# Reshaping a nanobody against a Streptomyces acyl carrier protein

The target is an acyl carrier protein from Streptomyces.

Target sequence: MDATNRDVVSKAIGQYISENFLDGSDVSELAPDTPLVEWGVLSSMNTSLLLAYIQSDLGVAVPPTHLTARNFADLDAITDLVHTLATEAA

Starting nanobody, numbered sequentially rather than by an antibody scheme: QVQLVETGGGLVQAGGSLRLSCATSGFTFRIYGAGWYRQAPGKERELVASILTSRYTKYADSVKGRFTISRDNAKNTISLEMNSLKPDDTAVYYCNISYYRDGRVENWGQGTQVTVSS

All structures and outcomes here are model predictions, not laboratory measurements.

## 1. Y56F

The nanobody's Y56, in CDR2, hydrogen bonds to the backbone of target F21 and rests against target L22, W39 and V41. Y56F removes its hydroxyl.

The mutant ranks about the same, so the starting design remains the current lead. F56 keeps only target L22 and V41, but the pose shifts and binder T53 gains a hydrogen bond to target S25, which may offset the loss.

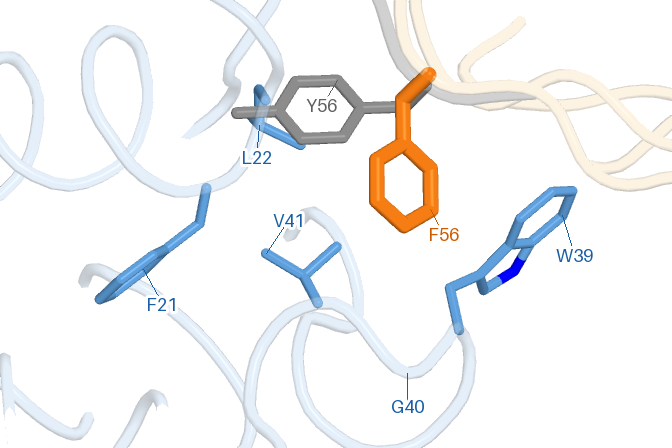
Y56F near target F21, L22, W39 and V41, with the old side chain gray, the new one orange and target residues blue. Throughout, dashed lines are the polar contacts of just the one model drawn; the description keeps to bonds found in a majority of the models.

## 2. K58M

Binder K58 hydrogen bonds to the backbone of target E38 and lies against target W39. K58M swaps in an uncharged chain of similar length.

By the model, this mutant is less likely to bind. Its placement is uncertain, but methionine cannot donate that hydrogen bond, a plausible cause.

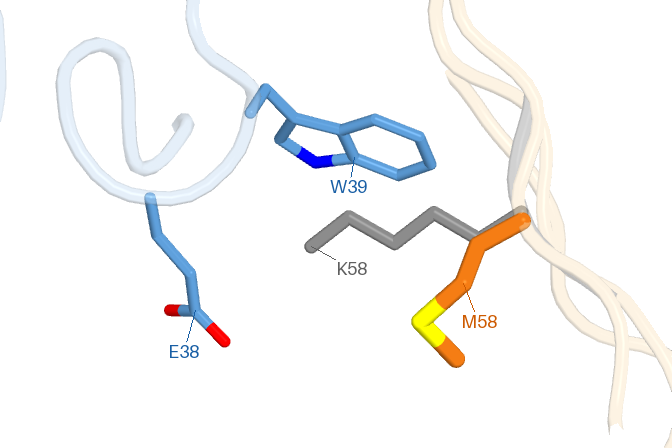
K58M overlaid on the earlier pose, beside target E38 and W39.

## 3. S50T/L52F/Y99F

Binder S50 and L52 both touch target W39, and L52 also meets target T34. S50T/L52F/Y99F enlarges both and removes a hydroxyl from CDR3's Y99, which has no steady contact.

It ranks far worse, and the model cannot place it reliably. Crowding around target W39 is possible, though the replacements are not separated here.

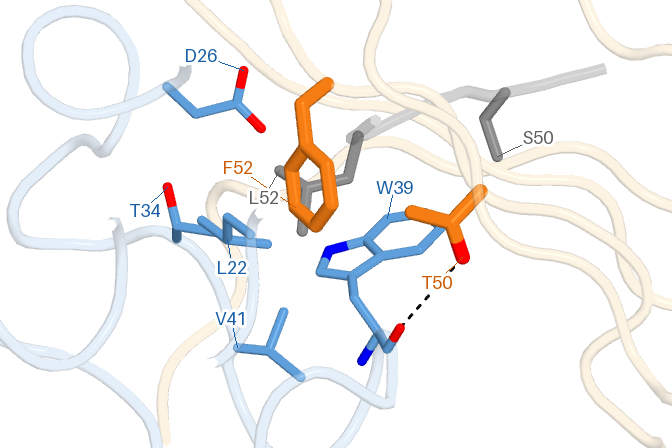
L52F and S50T near target L22, T34 and W39.

## 4. I31W

In CDR1, I31 nestles against target L22, V27, S28 and L30, while its backbone pairs with that of target A31. I31W introduces a large double ring.

The predicted chance of binding falls sharply. There is no dependable pose to inspect, but tryptophan is probably too big for the space isoleucine fills.

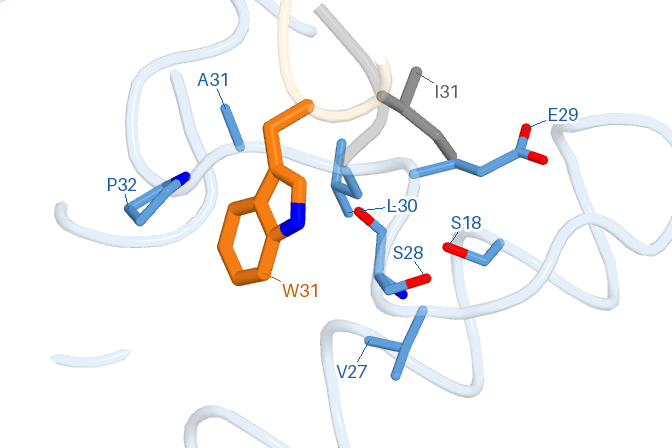
I31W beside the target stretch from V27 to P32.

## 5. L52F

L52F now comes alone, replacing the leucine that contacts target T34 and W39.

The mutant ranks worse, with no clear pose. This replacement is therefore harmful by itself, perhaps because a rigid ring fits poorly beside target W39. The larger drop in mutant 3 suggests that its other replacements add to the damage.

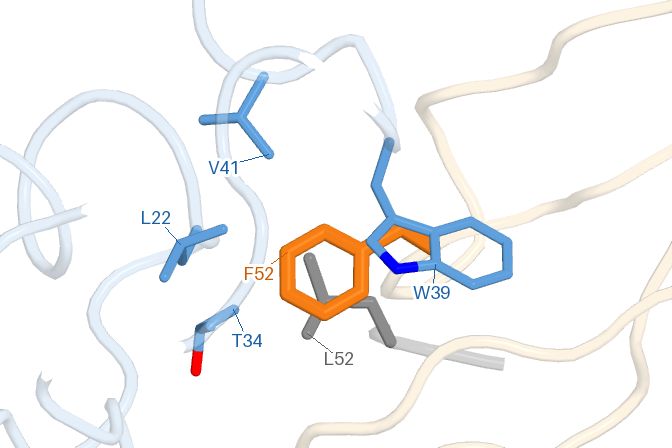
L52F among target L22, T34, W39 and V41.

## 6. G33P

Binder G33, in CDR1, makes no steady contact with the target. G33P turns this flexible glycine into proline.

The model finds the mutant more likely to bind, and it becomes the current lead. P33 settles against target P35 and W39. The gain probably comes from adding nonpolar contact where there was no side chain, and a stiffer backbone may help.

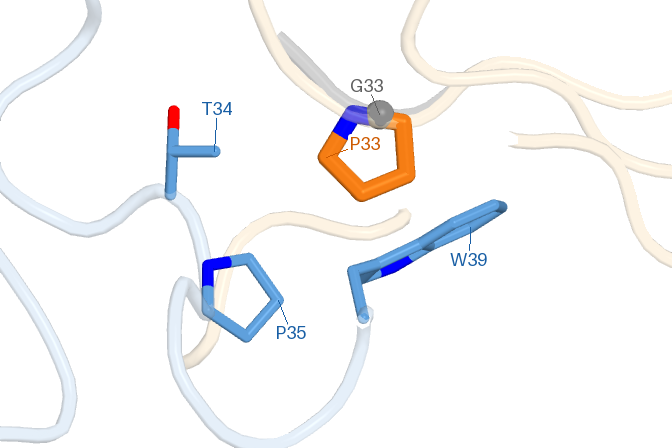
G33P next to target T34, P35 and W39.

## 7. R101G

R101, in CDR3, touches target D33 and forms a salt bridge with target D74. R101G deletes the side chain.

The ranking hardly moves, and the current lead stays. G101 only grazes target D33, so the salt bridge seems to contribute little, as is common for charge pairs exposed to water.

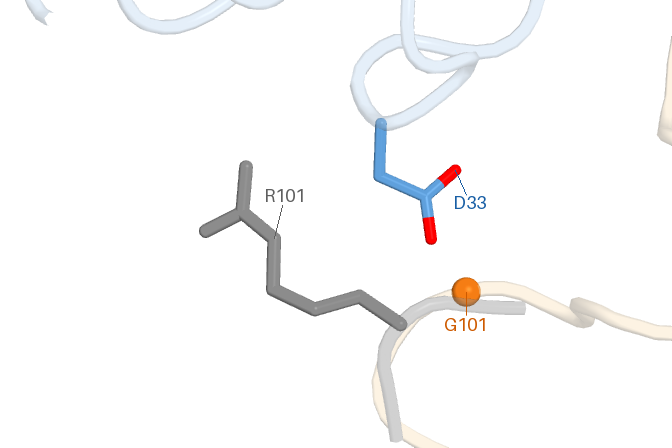
R101G beside target D33.

## 8. Y32L

Binder Y32 leans on target A31. Y32L trades its ring for a smaller, branched chain.

The result is essentially a tie, and the replacement is not kept. L32 just brushes target A31 and T34, suggesting that the tyrosine's contact matters little.

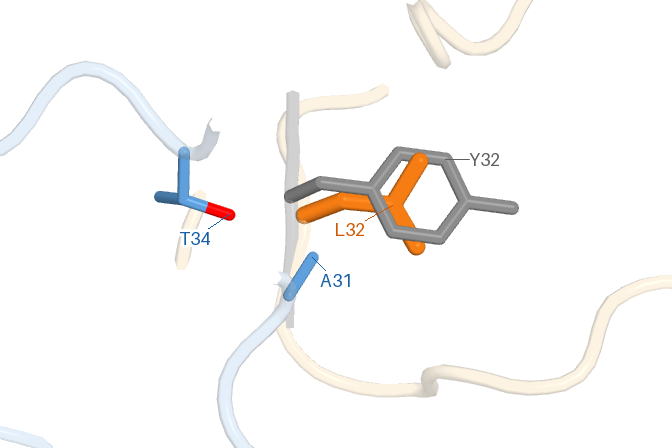
Y32L near target A31 and T34.

## 9. Y32V/L52F/Y100N

Y32V/L52F/Y100N alters all three binding loops. Beforehand, Y32 touches target A31, L52 meets target T34 and W39, and Y100 skims target D33.

This combination ranks far worse and yields no trustworthy pose. L52F is a suspect, having already hurt alone, but the other two may contribute.

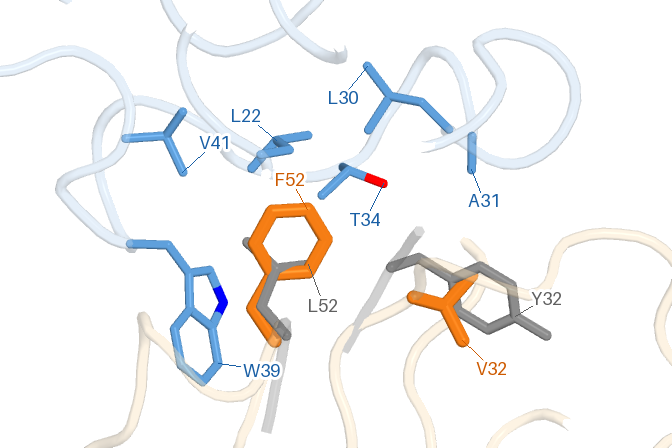
L52F and Y32V near target L22, A31, T34 and W39.

## 10. R30I

In the current lead, R30 lies against target E29 and A31. R30I replaces its long, charged chain with a compact, nonpolar one.

The mutant ranks better and takes over as the current lead, carrying G33P along. I30 keeps the contact with target A31, binder F29 gains a backbone hydrogen bond with target E29, and binder I31 picks up target S28. Although arginine looks a natural partner for glutamate, isoleucine appears to seat the whole loop better.

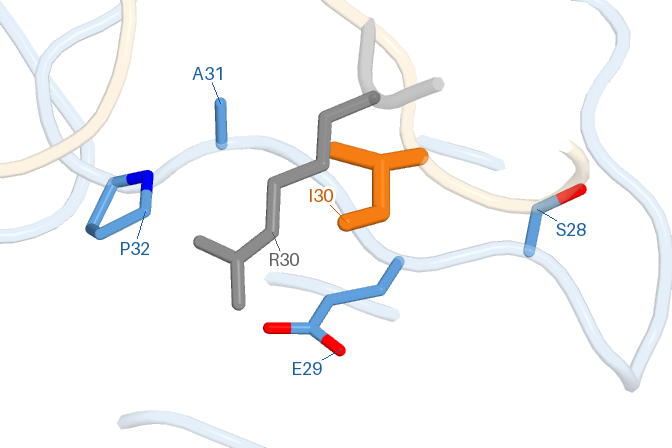
R30I alongside target S28, E29, A31 and P32.

## 11. F29P/P33I/R104K

Binder F29 pairs backbone to backbone with target E29, P33 touches target P35 and W39, and R104 has no steady partner. F29P/P33I/R104K changes all three.

Binding becomes more likely, by the model, and all three replacements join I30 in the current lead. P29 keeps the backbone bond and adds target V27, I33 rests on target W39, and K104 still lacks a steady contact.

The pose also shifts. Binder Y56 gains packing with target F21 and a hydrogen bond to target N46, and Y100 closes on target D33, while some contacts go, including binder S50's with target W39. Proline may shape CDR1 for this arrangement, but this mutant alone cannot assign the credit.

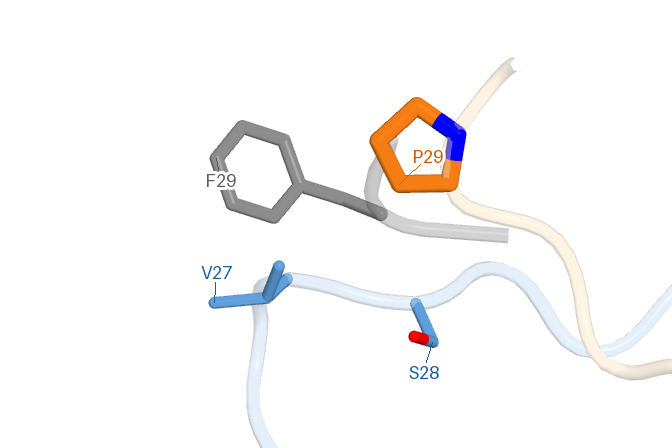
F29P near target V27 and S28.

## 12. P29F

P29F restores phenylalanine in place of the proline that touches target V27 and bonds to the backbone of target E29.

The reversal ranks far worse. F29 makes both of those contacts, yet the pose moves and binder Y56 loses its hold on target F21. Proline thus matters in this background, probably by setting the loop's shape and with it the nanobody's orientation.

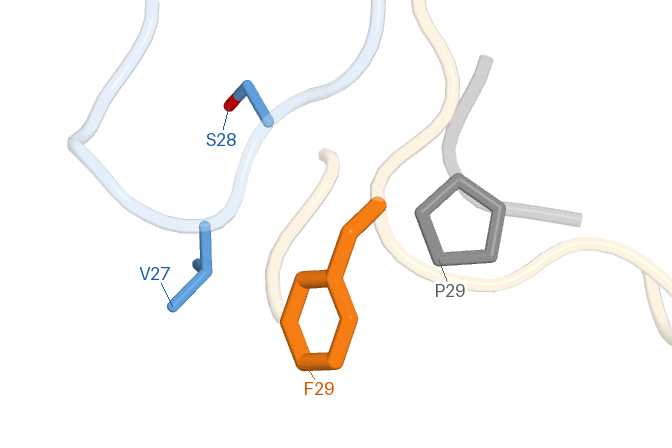
P29F near target V27 and S28.

## 13. I31R/I33F/Y100F

Binder I31 now sits against target L22, S28, E29 and L30. I33 meets target W39, and Y100 spans target D33, T34, P35 and W39. I31R/I33F/Y100F adds a charge, adds a ring and removes a hydroxyl, respectively.

The model rates it far less likely to bind and settles on no pose. Arginine may fit position 31 poorly, as bulky tryptophan seems to, but no single cause is isolated.

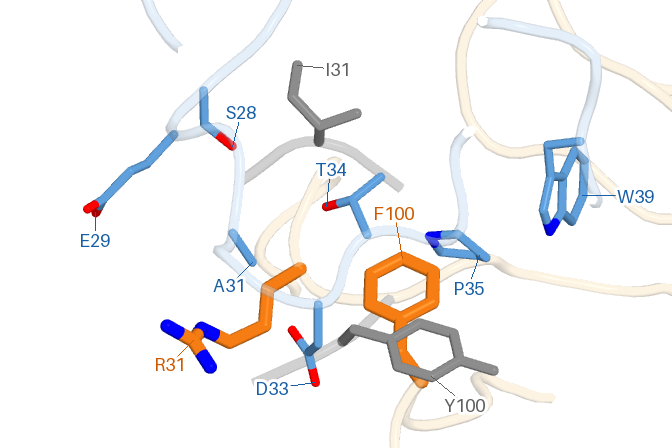
Y100F and I31R with target S28, E29, D33, P35 and W39.

## 14. I33R/Y100R/D102N

I33R/Y100R/D102N puts arginines at two binder positions that touch target W39. It also neutralizes D102, whose backbone hydrogen bonds to target D33.

The ranking is far worse. R33 still reaches target P35 and W39, but R100 barely reaches target D33 and N102 has no steady contact. Losing the tyrosine's broad packing is a likely factor, though any of the three could contribute.

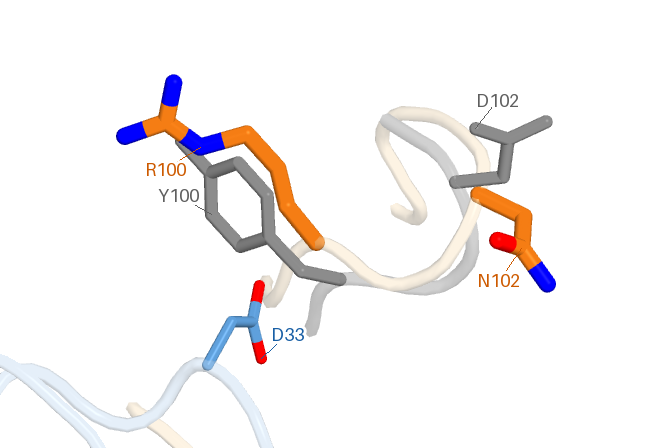
Y100R and D102N beside target D33.

## 15. Y32H/L52W/D102T

In the current lead, Y32 grazes target W39, L52 presses against target L22 and W39, and D102 makes its backbone bond to target D33. Y32H/L52W/D102T replaces all three.

Predicted binding is far less likely, and the pose is unresolved. Tryptophan at 52 may repeat the trouble seen with phenylalanine, although the other replacements cannot be cleared.

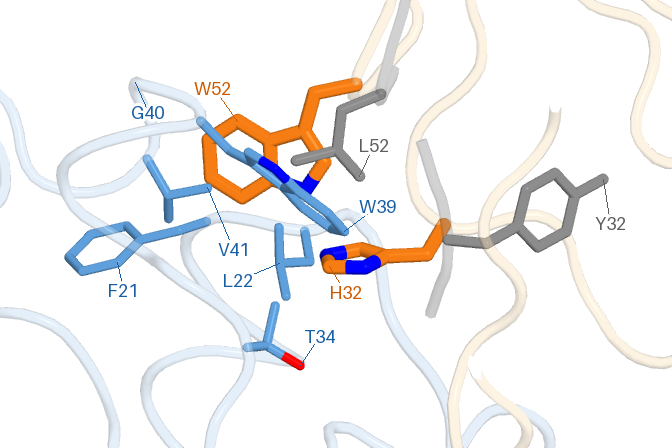
L52W and Y32H overlaid on the earlier pose, near target L22, T34 and W39.

## 16. I30R

Binder I30 now lies against target E29. I30R brings back the original arginine.

It ranks worse, in agreement with mutant 10. R30 still touches target E29, but binder P29 loses its backbone bond there, and I31 lets go of target L22 and S28. Again, position 30 seems to act through its neighbors.

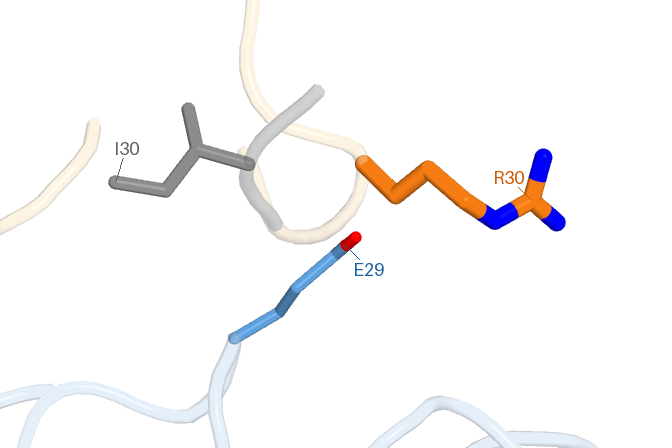
I30R beside target E29.

## 17. P29K

P29K puts a flexible, charged lysine where the binder's proline contacts target V27 and the backbone of E29.

By the model, this mutant is far less likely to bind. K29 only skims target S28 and E29, and over in CDR2, Y56 loses its packing on target F21 and its bond to target N46. With two very different replacements both costly, proline's backbone constraint is the likely asset.

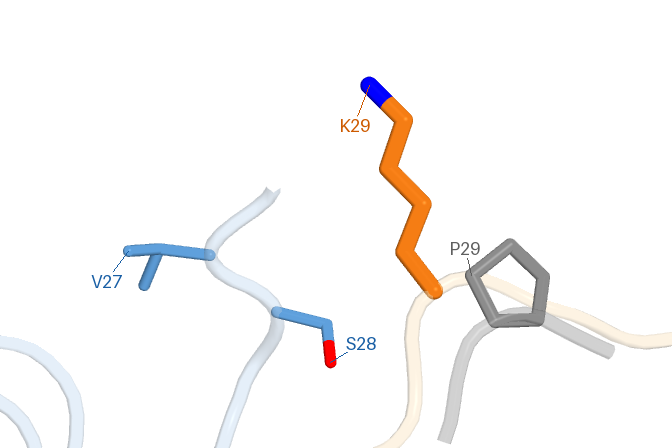
P29K near target V27 and S28.

## 18. G103S

The backbone of G103, in CDR3, hydrogen bonds to target D33. G103S adds a small polar side chain.

The mutant ranks worse, leaving the current lead in place. S103 has no steady contact, binder Y100 loses target W39, and Y56 loses its bond to target N46. Glycine may allow a turn that serine adopts less easily.

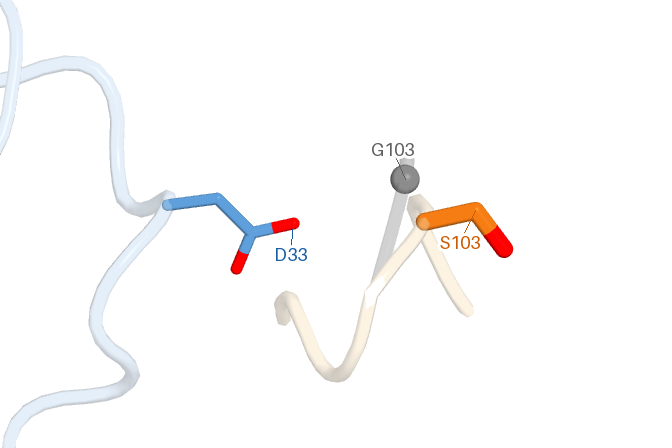
G103S beside target D33.

## What this target wants from a binder

The best design is mutant 11, which differs from the start by F29P/R30I/G33I/R104K. It ranks far better than the starting nanobody and has a confidently predicted interface.

Final sequence: QVQLVETGGGLVQAGGSLRLSCATSGFTPIIYIAGWYRQAPGKERELVASILTSRYTKYADSVKGRFTISRDNAKNTISLEMNSLKPDDTAVYYCNISYYRDGKVENWGQGTQVTVSS

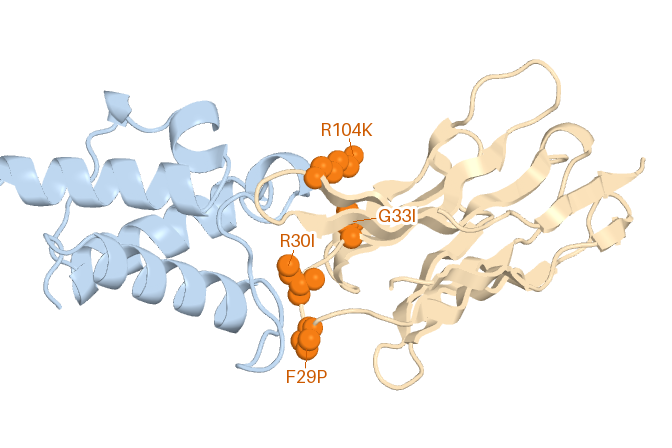
The final complex, with the target pale blue, the binder pale orange and side chains that differ from the start as orange spheres.

In CDR1, the predictions favor compact, nonpolar residues along the target loop from V27 to L30. Proline at binder position 29 and isoleucine at 30 have the clearest support, since reverting either hurts, and both appear to help seat the loop. Isoleucine at 31 supplies broad packing there.

Target W39 is the other focus, surrounded by binder I33, L52 and Y100. The model prefers a modest nonpolar side chain at 33: proline beats glycine, and the best design has isoleucine, though that swap is never tested alone. Leucine suits 52. Tyrosine at 100 looks worth keeping, but it is only replaced in combinations.

Polar contacts complete the modelled interface. Binder R55, Y56 and K58 hydrogen bond to the target backbone, R55 pairs with target D23, and the backbones of binder D102 and G103 engage target D33. Lysine at 58 and glycine at 103 are favored, whereas Y56's hydroxyl, Y32's ring and R101's side chain prove dispensable in the earlier designs where they are tested.

The predictions argue against large rings at binder positions 31 and 52, arginine at 30, and giving up the proline at 29 or the glycine at 103 that seem to shape the loops.